A binder lying across an exposed β-sheet has a mixed surface to deal with. At this site on a DUF3224 domain-containing protein from Cupriavidus, nonpolar side chains are interspersed with serines, threonines and charges of both signs, and covering one kind can mean taking water away from the others.

The target sequence is: MVTYQTPAENSKYTQQLAIDIGDVPGHQIRLFEIQSTYPKDAPVFLGVRVKNSITRGQSDYVGADGRVSAYVLYFMENGDRIYGRYEGTSQGTVGEATGRRTVLGNTTLTGGSGKFRGIRGTLHSSSIADPSKGFVETKNEGVYWLEKE

The starting design, a 72-residue minibinder, is: MKRIGNVEITIESSKENYTLTIRYFPKNGKELLPQKLTIPKEVISEEELLKFGERIAEMINELFEEVREENQ

The two are predicted to dock like this:
């Protein structure tokens, strides 16, 4: 079991590219990169703390509503890595003028290096995001295990 | 099936796996697709999985309340 949070001050959009589709107003595909750090209460996998993580993904939204997918890289303090694939769904808040959105999703752990070879897992993710302001806050709850080879 | 605030959790059992399904029913938005988390039975008991689902539901409900309160 692993539980952790990424407060908004510890996550930044470091790259974003949006392309308007043009079929309906506000329909965009986006590429994004989010970098997250864990200065306090870092998540722990197999006794090793996460130093930082990078999420690289894409979304297909009309406004703030749509689907998002990504790949997550966890950089462990011992130099090893954990890899995951994220899939989620975003919904804008009715009546909001700010572009804030709620994103619910799941990260499947697909492997890792070194100590984390054969790691598997499933992590629920809940996020509040506003990419126009560079804001993202995430909470995670998950289970991981080592796959036998 | 258990309902916790705006979240419904369901556990299904197959030969080797549990599947936890999480449905969220927002008051002020569109429905979201159900999330499904599949976990091998050798890794988790049904009791532990239910507690895991309950923590997820609490997390989702807390997030929704924070967004609502900030918007008022």
């Amino acid at each position: 079991m692993v539980t952790y949070q990424t407060p908004a001050e510890n996550s930044k959009y470091t790259q974003q590219l949006a392309i308007d589709i043009g079929d309906v107003p506000g329909h965009q595909i986006r590429l994004f990169e989010i970098q997250s750090t864990y200065p306090k209460d870092a998540p722990v996998f197999l006794g090793v703390r996460v130093k930082n993580s990078i999420t690289r993904g894409q979304s297909d939204y009309v406004g703030a509503d749509g689907r998002v997918s990504a790949y997550v890289l966890y950089f462990m303090e011992n130099g090893d890595r954990i890899y995951g694939r994220y899939e989620g769904t975003s919904q804008g808040t009715v009546g909001e003028a700010t572009g804030r959105r709620t994103v619910l999703g799941n990260t499947t752990l697909t492997g890792g290096s070194g100590k984390f070879r054969g790691i598997r897992g499933t992590l629920h993710s809940s996020s509040i995001a506003d990419p126009s302001k560079g804001f993202v806050e995430t909470k995670n709850e998950g289970v991981y295990w080592l796959e036998k080879e | 099936m258990k309902r916790i605030g705006n979240v419904e959790i369901t556990i299904e059992s197959s030969k080797e796996n549990y599947t936890l399904t999480i449905r969220y029913f927002p008051k002020n938005g569109k429905e979201l697709l159900p999330q499904k988390l599949t976990i091998p039975k050798e890794v988790i008991s049904e009791e532990e999985l239910l507690k895991f689902g309950e923590r997820i539901a609490e997390m989702i409900n807390e997030l929704f309340e924070e967004v609502r309160e900030e918007n008022q």

All structures and binding effects here are inferred by computation, not observed in experiments. Each step makes one or more replacements in the parent, meaning the best binder so far.

What does p.Asn28Arg do in a loop of the binder? Predicted affinity is about the same, and the parent stays. Asn28 only grazes target Val94. The longer arginine also reaches target Gln91 and Thr93, but just as lightly, and finds no partner for its charge.

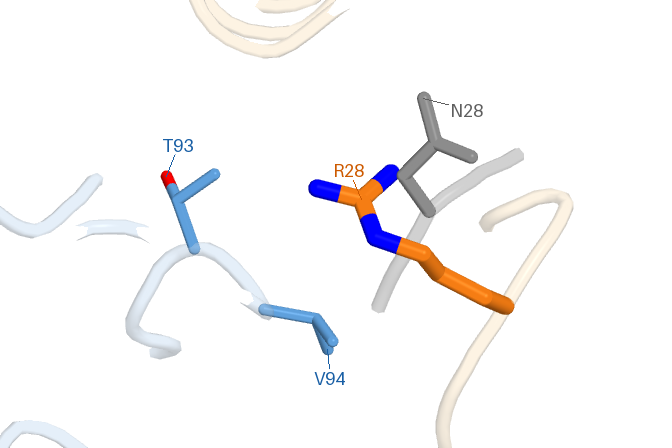
The p.Asn28Arg replacement near target Thr93 and Val94, with the old side chain in gray, the new one in orange and target residues in blue. Each close-up shows one of several predicted models, with close polar atoms joined by dashes; a bond that most other predictions lack is treated as absent in the text.

How does the binder respond when p.Glu31Asn removes a negative charge from the same loop? The replacement is predicted to be tolerated, without benefit, and is not kept. Neither side chain makes lasting contact with the target, which probably explains the indifference.

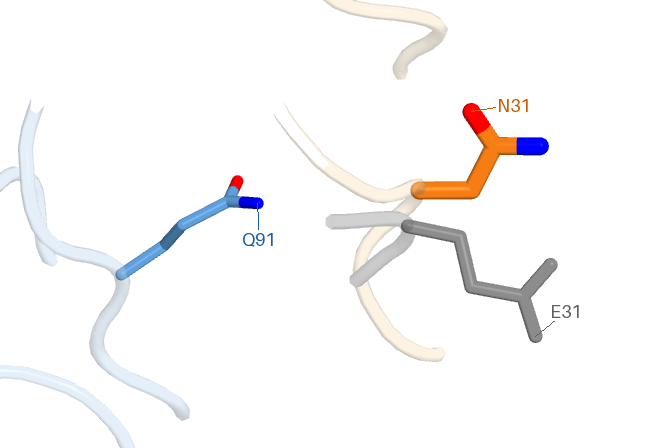
The site of p.Glu31Asn, with target Gln91.

What follows from p.Met59Gln in the binder's helix? Predicted binding hardly moves, so methionine remains. Met59 rests against target Ser126, Lys139 and Glu141, whereas glutamine hydrogen-bonds to Glu141. On so polar a patch, a hydrogen bond may be a fair exchange for the lost packing.

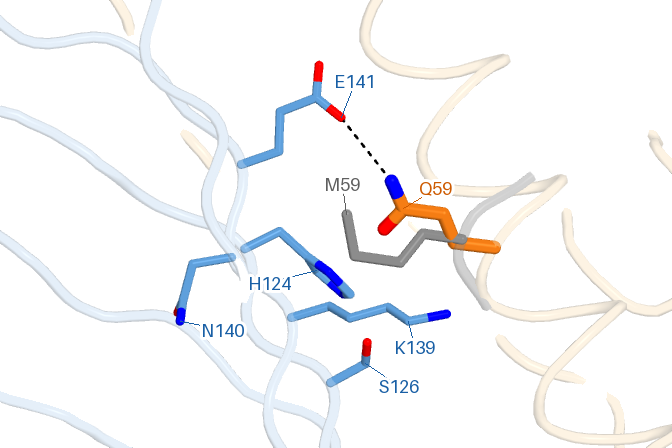
The p.Met59Gln replacement among target His124, Ser126, Lys139, Asn140 and Glu141.

Earlier in the helix, what is the effect of p.Phe52Leu? The variant is predicted to bind better and becomes the parent. Phenylalanine lies against target Met1, Glu141, Gly142 and Val143, and leucine retains only Met1 and Glu141. The contacts alone do not explain the gain, though a smaller nonpolar side chain may let the helix settle more comfortably on the sheet.

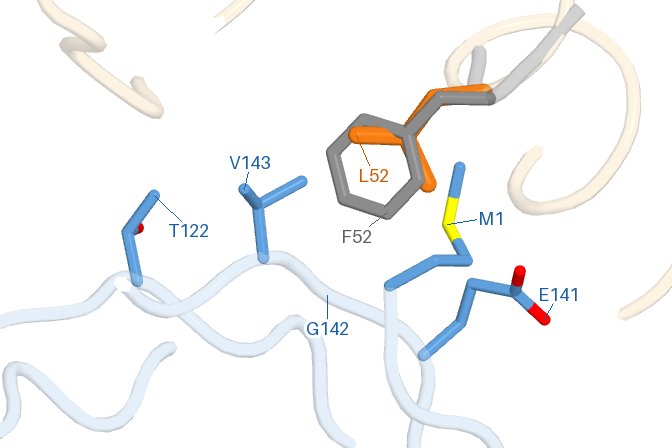
The p.Phe52Leu replacement beside target Met1, Thr122, Glu141, Gly142 and Val143.

What happens when p.Glu62Asp shortens an acidic side chain on the helix? The modelled interface is about as good as before, and the parent is retained. In this parent Glu62 merely brushes target Lys139, so little seems to be lost when aspartate makes no steady contact at all.

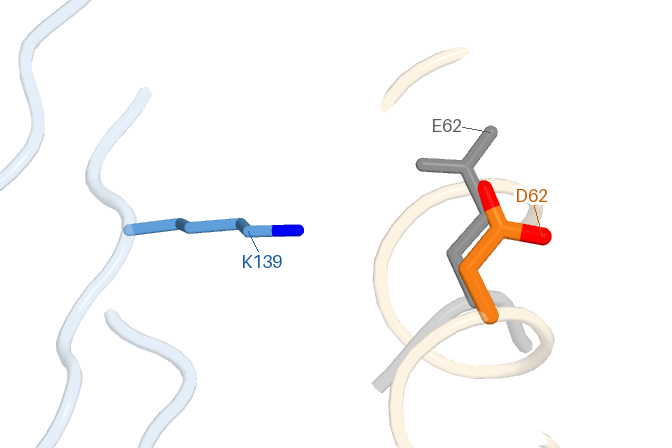
The site of p.Glu62Asp, with target Lys139.

How do p.Leu33Glu in the loop and p.Phe64Val in the helix fare together? Predicted affinity is higher, and both are carried forward. Leu33 scarcely reaches target Thr89, while glutamate lies against it and forms a salt bridge with target Arg67. Phe64 has no persistent target contact, yet the smaller valine fits against target Thr102 and Ile128. Charge pairing and a closer nonpolar fit are both plausible causes, and this step cannot separate them.

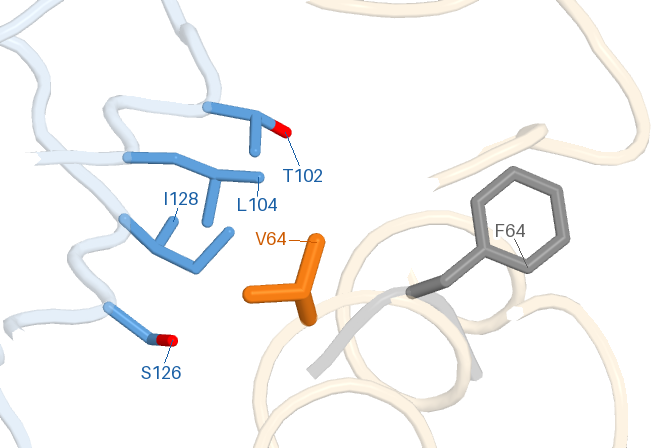
The p.Phe64Val replacement with target Thr102, Leu104, Ser126 and Ile128.

What comes of pairing p.Leu32Tyr in the loop with p.Leu52Glu in the helix? The variant is predicted to bind far worse and is discarded. In the parent, Leu32 touches target Gln91 and Leu104, and Leu52 touches target Met1 and Glu141. The variant cannot be placed reliably on the target, so its contacts are unknown. A new carboxylate beside target Glu141 could be repelled, but this pair alone cannot assign the blame.

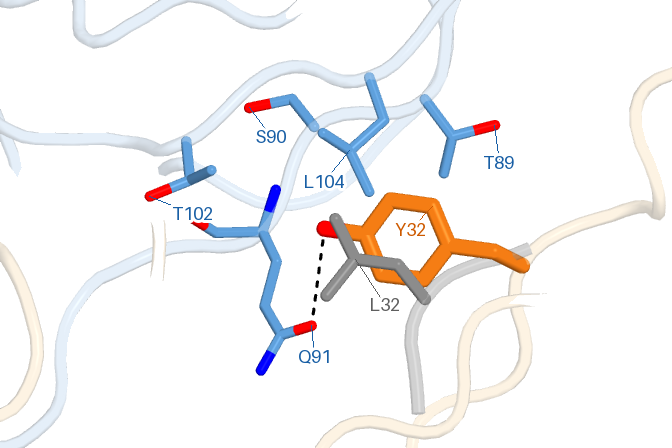
The p.Leu32Tyr replacement with target Thr89, Ser90, Gln91, Thr102 and Leu104.

What does p.Ile39Arg do on the binder's fourth strand? It is predicted to be severely damaging, and isoleucine stays. Ile39 sits against target Thr122 and Val143, whereas the arginine variant yields no trustworthy binding arrangement. The likely difficulty is that a long, charged side chain must fit into a largely nonpolar spot, shedding water with little compensation.

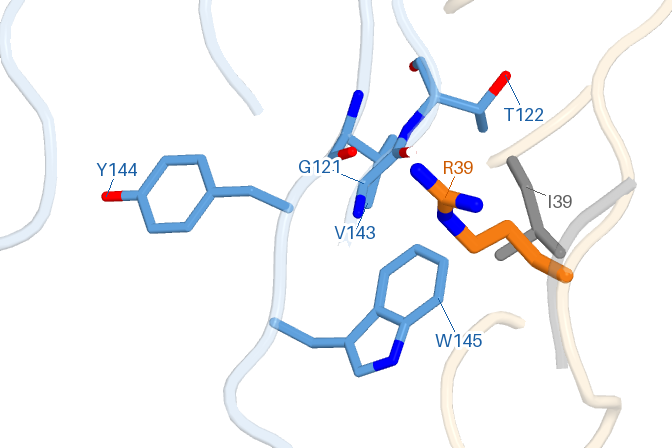
The p.Ile39Arg variant laid onto the parent's pose, with target Gly121, Thr122, Val143, Tyr144 and Trp145.

Back on the helix, how does p.Leu63Phe fare? The modelled interface improves, giving a new parent. Leucine contacts target Ser126, Ile128, Glu137 and Lys139, and phenylalanine keeps these while adding Ser127. Its broad ring probably covers this stretch of sheet more fully. Elsewhere, binder Ile39 gains contact with target Trp145, and binder Arg68 hydrogen-bonds to the backbone of target Gln91 and Gly92, so the benefit may not be wholly local.

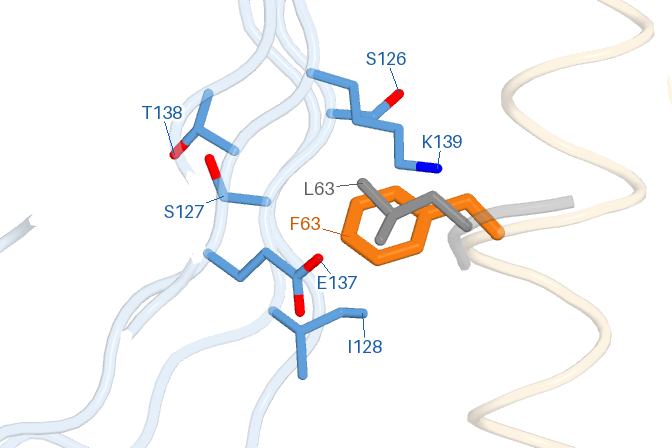
The p.Leu63Phe replacement with target Ser126, Ser127, Ile128, Glu137, Thr138 and Lys139.

What if the helix takes both p.Phe63Lys and p.Arg68Asn? Predicted affinity is much lower, and neither is kept. Lys63 forms a salt bridge with target Glu137, but it also approaches the like charge of target Lys139 and gives up the ring's contacts with Ser126 and Ser127. The short Asn68 only skims target Thr93, losing arginine's hydrogen bonds to target Gln91, Gly92 and Thr102. Either replacement could be costly, and the new salt bridge evidently does not make up the difference.

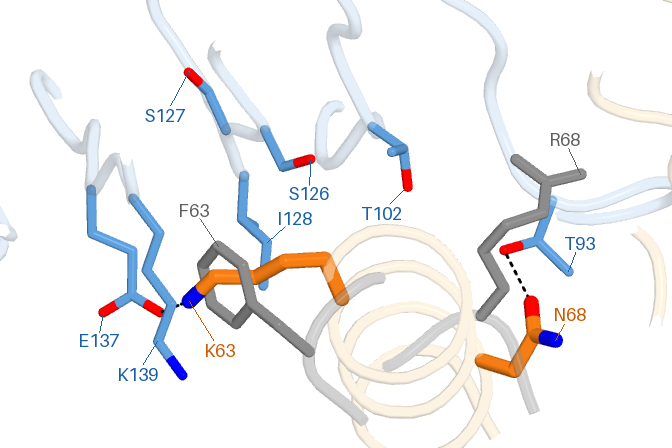
The p.Phe63Lys and p.Arg68Asn replacements with target Thr93, Thr102, Ser126, Ser127, Ile128, Glu137 and Lys139.

What does the loop replacement p.Leu32Tyr do by itself? It is predicted to be advantageous and joins the parent. Tyrosine preserves leucine's contacts with target Gln91 and Leu104 and extends to Thr89, Ser90 and Thr102. It also hydrogen-bonds to the backbone of target Gln91 and Thr102 and to the Thr102 side chain. A ring tipped with a hydroxyl seems well matched to this partly polar surface. The result points to p.Leu52Glu as the trouble in the earlier pair, although the parent has since acquired Phe63.

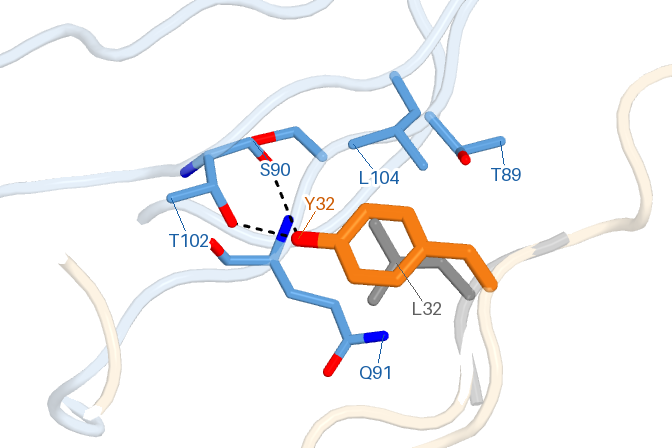
The single replacement p.Leu32Tyr beside target Thr89, Ser90, Gln91, Thr102 and Leu104.

How does p.Tyr32Pro compare at the same position? The variant is predicted to bind worse, so tyrosine remains. Proline touches only target Gln91 and makes none of tyrosine's hydrogen bonds. Any rigidity it lends the loop apparently cannot replace the ring's reach and hydroxyl.

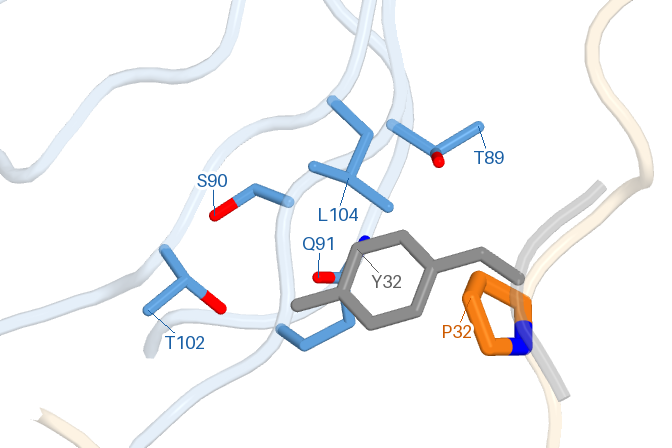
The p.Tyr32Pro replacement beside target Thr89, Ser90, Gln91, Thr102 and Leu104.

What happens when p.Arg68Lys exchanges one basic residue for another late in the helix? The modelled interface deteriorates, and arginine is retained. Arg68 lies along target Thr93 and Thr102, hydrogen-bonding to Thr102 and the Gln91 backbone. Lysine bonds only to the side chain of target Gln91, and binder Tyr32 loses its bond to that residue's backbone. Since the charge is unchanged, arginine's length and flat array of hydrogen-bond donors are probably what count.

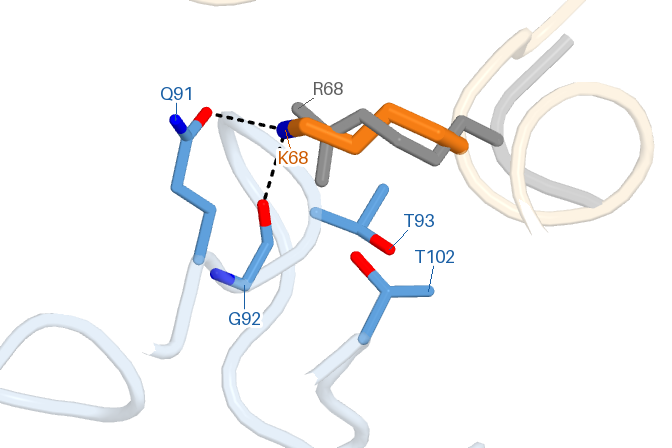
The p.Arg68Lys replacement near target Gln91, Gly92, Thr93 and Thr102.

What is the joint effect of the loop replacements p.Glu33Gln and p.Val43Ile? They are predicted to be tolerated but bring no gain, leaving the parent in place. Glutamine trades the salt bridge to target Arg67 for hydrogen bonds to Arg67 and Thr89, while isoleucine meets target Trp145 as valine does. Each appears to do roughly its predecessor's job, though opposing effects could be cancelling.

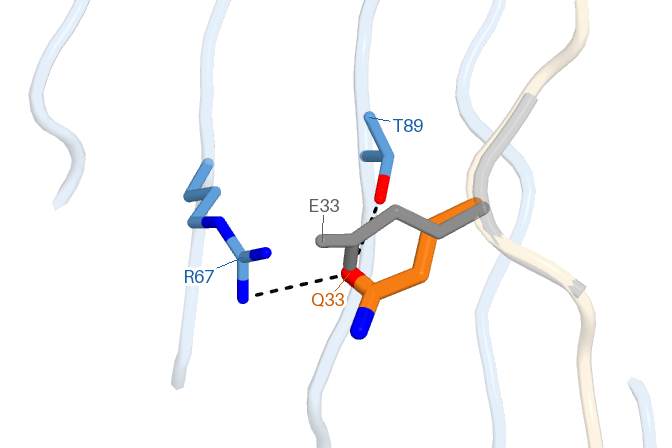
The p.Glu33Gln replacement with target Arg67 and Thr89.

And if p.Glu33Gln comes with p.Pro40Val, on the fourth strand? Predicted affinity is lower, and the pair is dropped. Gln33 again hydrogen-bonds to target Arg67, and valine, like proline, rests on target Trp145. Farther away, binder Tyr32 and Arg68 both lose their bonds to the backbone of target Gln91. The previous step makes p.Pro40Val the likelier cause, though it is not tested alone. Proline may hold the strand in a shape that helps position the rest of the binder.

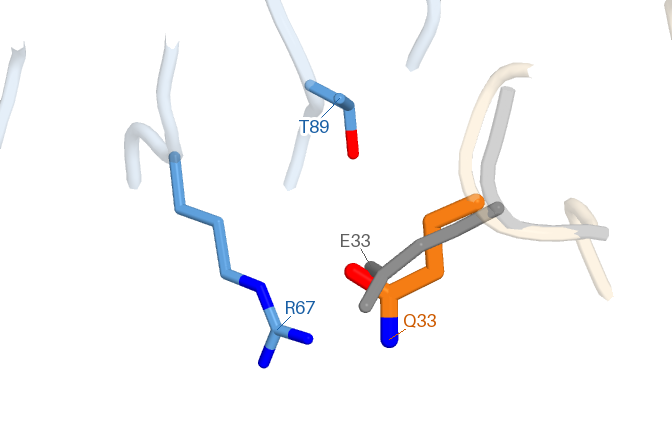
The p.Glu33Gln replacement in this pairing, with target Arg67 and Thr89.

How do the neighbouring replacements p.Leu37Glu and p.Thr38Gly affect that strand? The modelled interface deteriorates sharply, and the parent stands. Glu37 keeps leucine's contact with target Thr122, hydrogen-bonds to it and reaches target Asn106. Thr38 only grazes target Thr122 and Trp145, and glycine grazes Trp145 alone. These local contacts do not account for so large a loss. Partly burying a carboxylate may be expensive, or glycine may loosen the strand. Binder Tyr32 also loses its bond to the target Gln91 backbone, suggesting a wider shift.

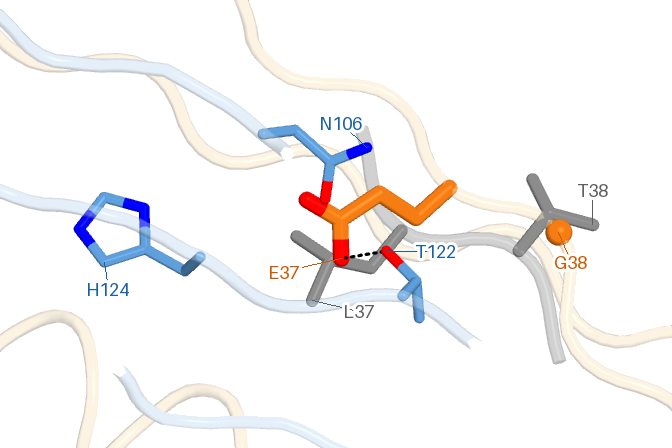
The p.Leu37Glu and p.Thr38Gly replacements near target Asn106, Thr122 and His124.

What results from p.Tyr32Thr in the loop together with p.Leu37Ser on the strand? The variant is predicted to bind worse and is not adopted. Threonine makes only glancing contact with target Gln91 and Leu104, forfeiting tyrosine's packing and hydrogen bonds. Serine still touches target Thr122 and adds a hydrogen bond to target His124. Loss of the tyrosine would fit the result with proline at position 32, but a cost from the serine cannot be excluded.

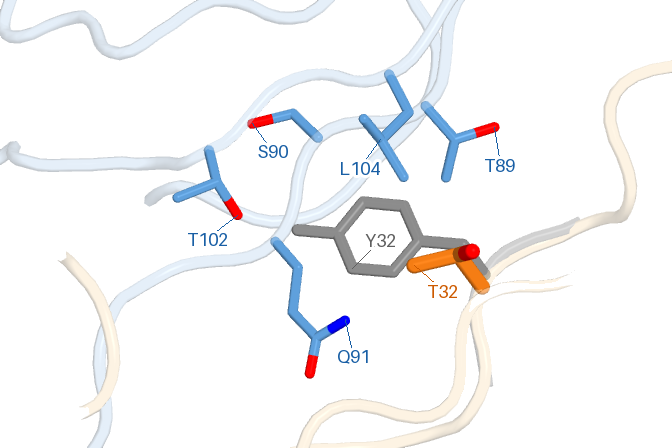
The p.Tyr32Thr replacement beside target Thr89, Ser90, Gln91, Thr102 and Leu104.

The best design overall carries p.Leu32Tyr, p.Leu33Glu, p.Phe52Leu, p.Leu63Phe and p.Phe64Val. It is predicted to bind far better than the starting design, and its interface is modelled with confidence.

Its sequence is: MKRIGNVEITIESSKENYTLTIRYFPKNGKEYEPQKLTIPKEVISEEELLKLGERIAEMINEFVEEVREENQ

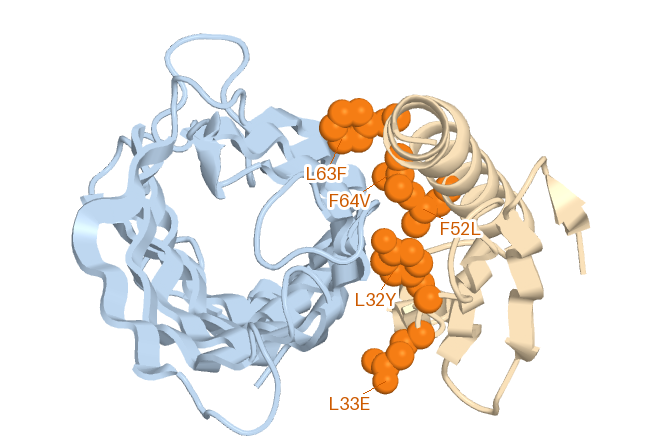
The whole final complex, with the target in pale blue, the binder in pale orange and the side chains that differ from the start as orange spheres.

For this target, the predictions favor a binder that covers the sheet with nonpolar side chains and hydrogen-bonds to the region around target Gln91 and Thr102. Tyrosine at binder position 32 and arginine at 68 supply those bonds. Along the binder's helix, the preferred residues are phenylalanine at 63, over target Ser126 to Ile128, and the smaller leucine at 52, beside target Met1 and Glu141. Glutamate at binder position 33, facing target Arg67, and valine at 64 are supported as a pair, and glutamine may also serve at 33. Binder Leu37, Ile39, Pro40 and Val43 provide a nonpolar face for target Thr122, Val143 and Trp145, while binder positions 28, 31, 59 and 62 accept the replacements tried.

The predictions argue against arginine at binder position 39, lysine at 68 and small residues at 32. With less certainty, because the evidence comes from paired replacements, they also discourage charge at 37, 52 or 63, glycine at 38 and loss of the proline at 40. An added salt bridge or hydrogen bond does not guarantee higher predicted affinity, and has to be weighed against the packing it displaces and the charges around it.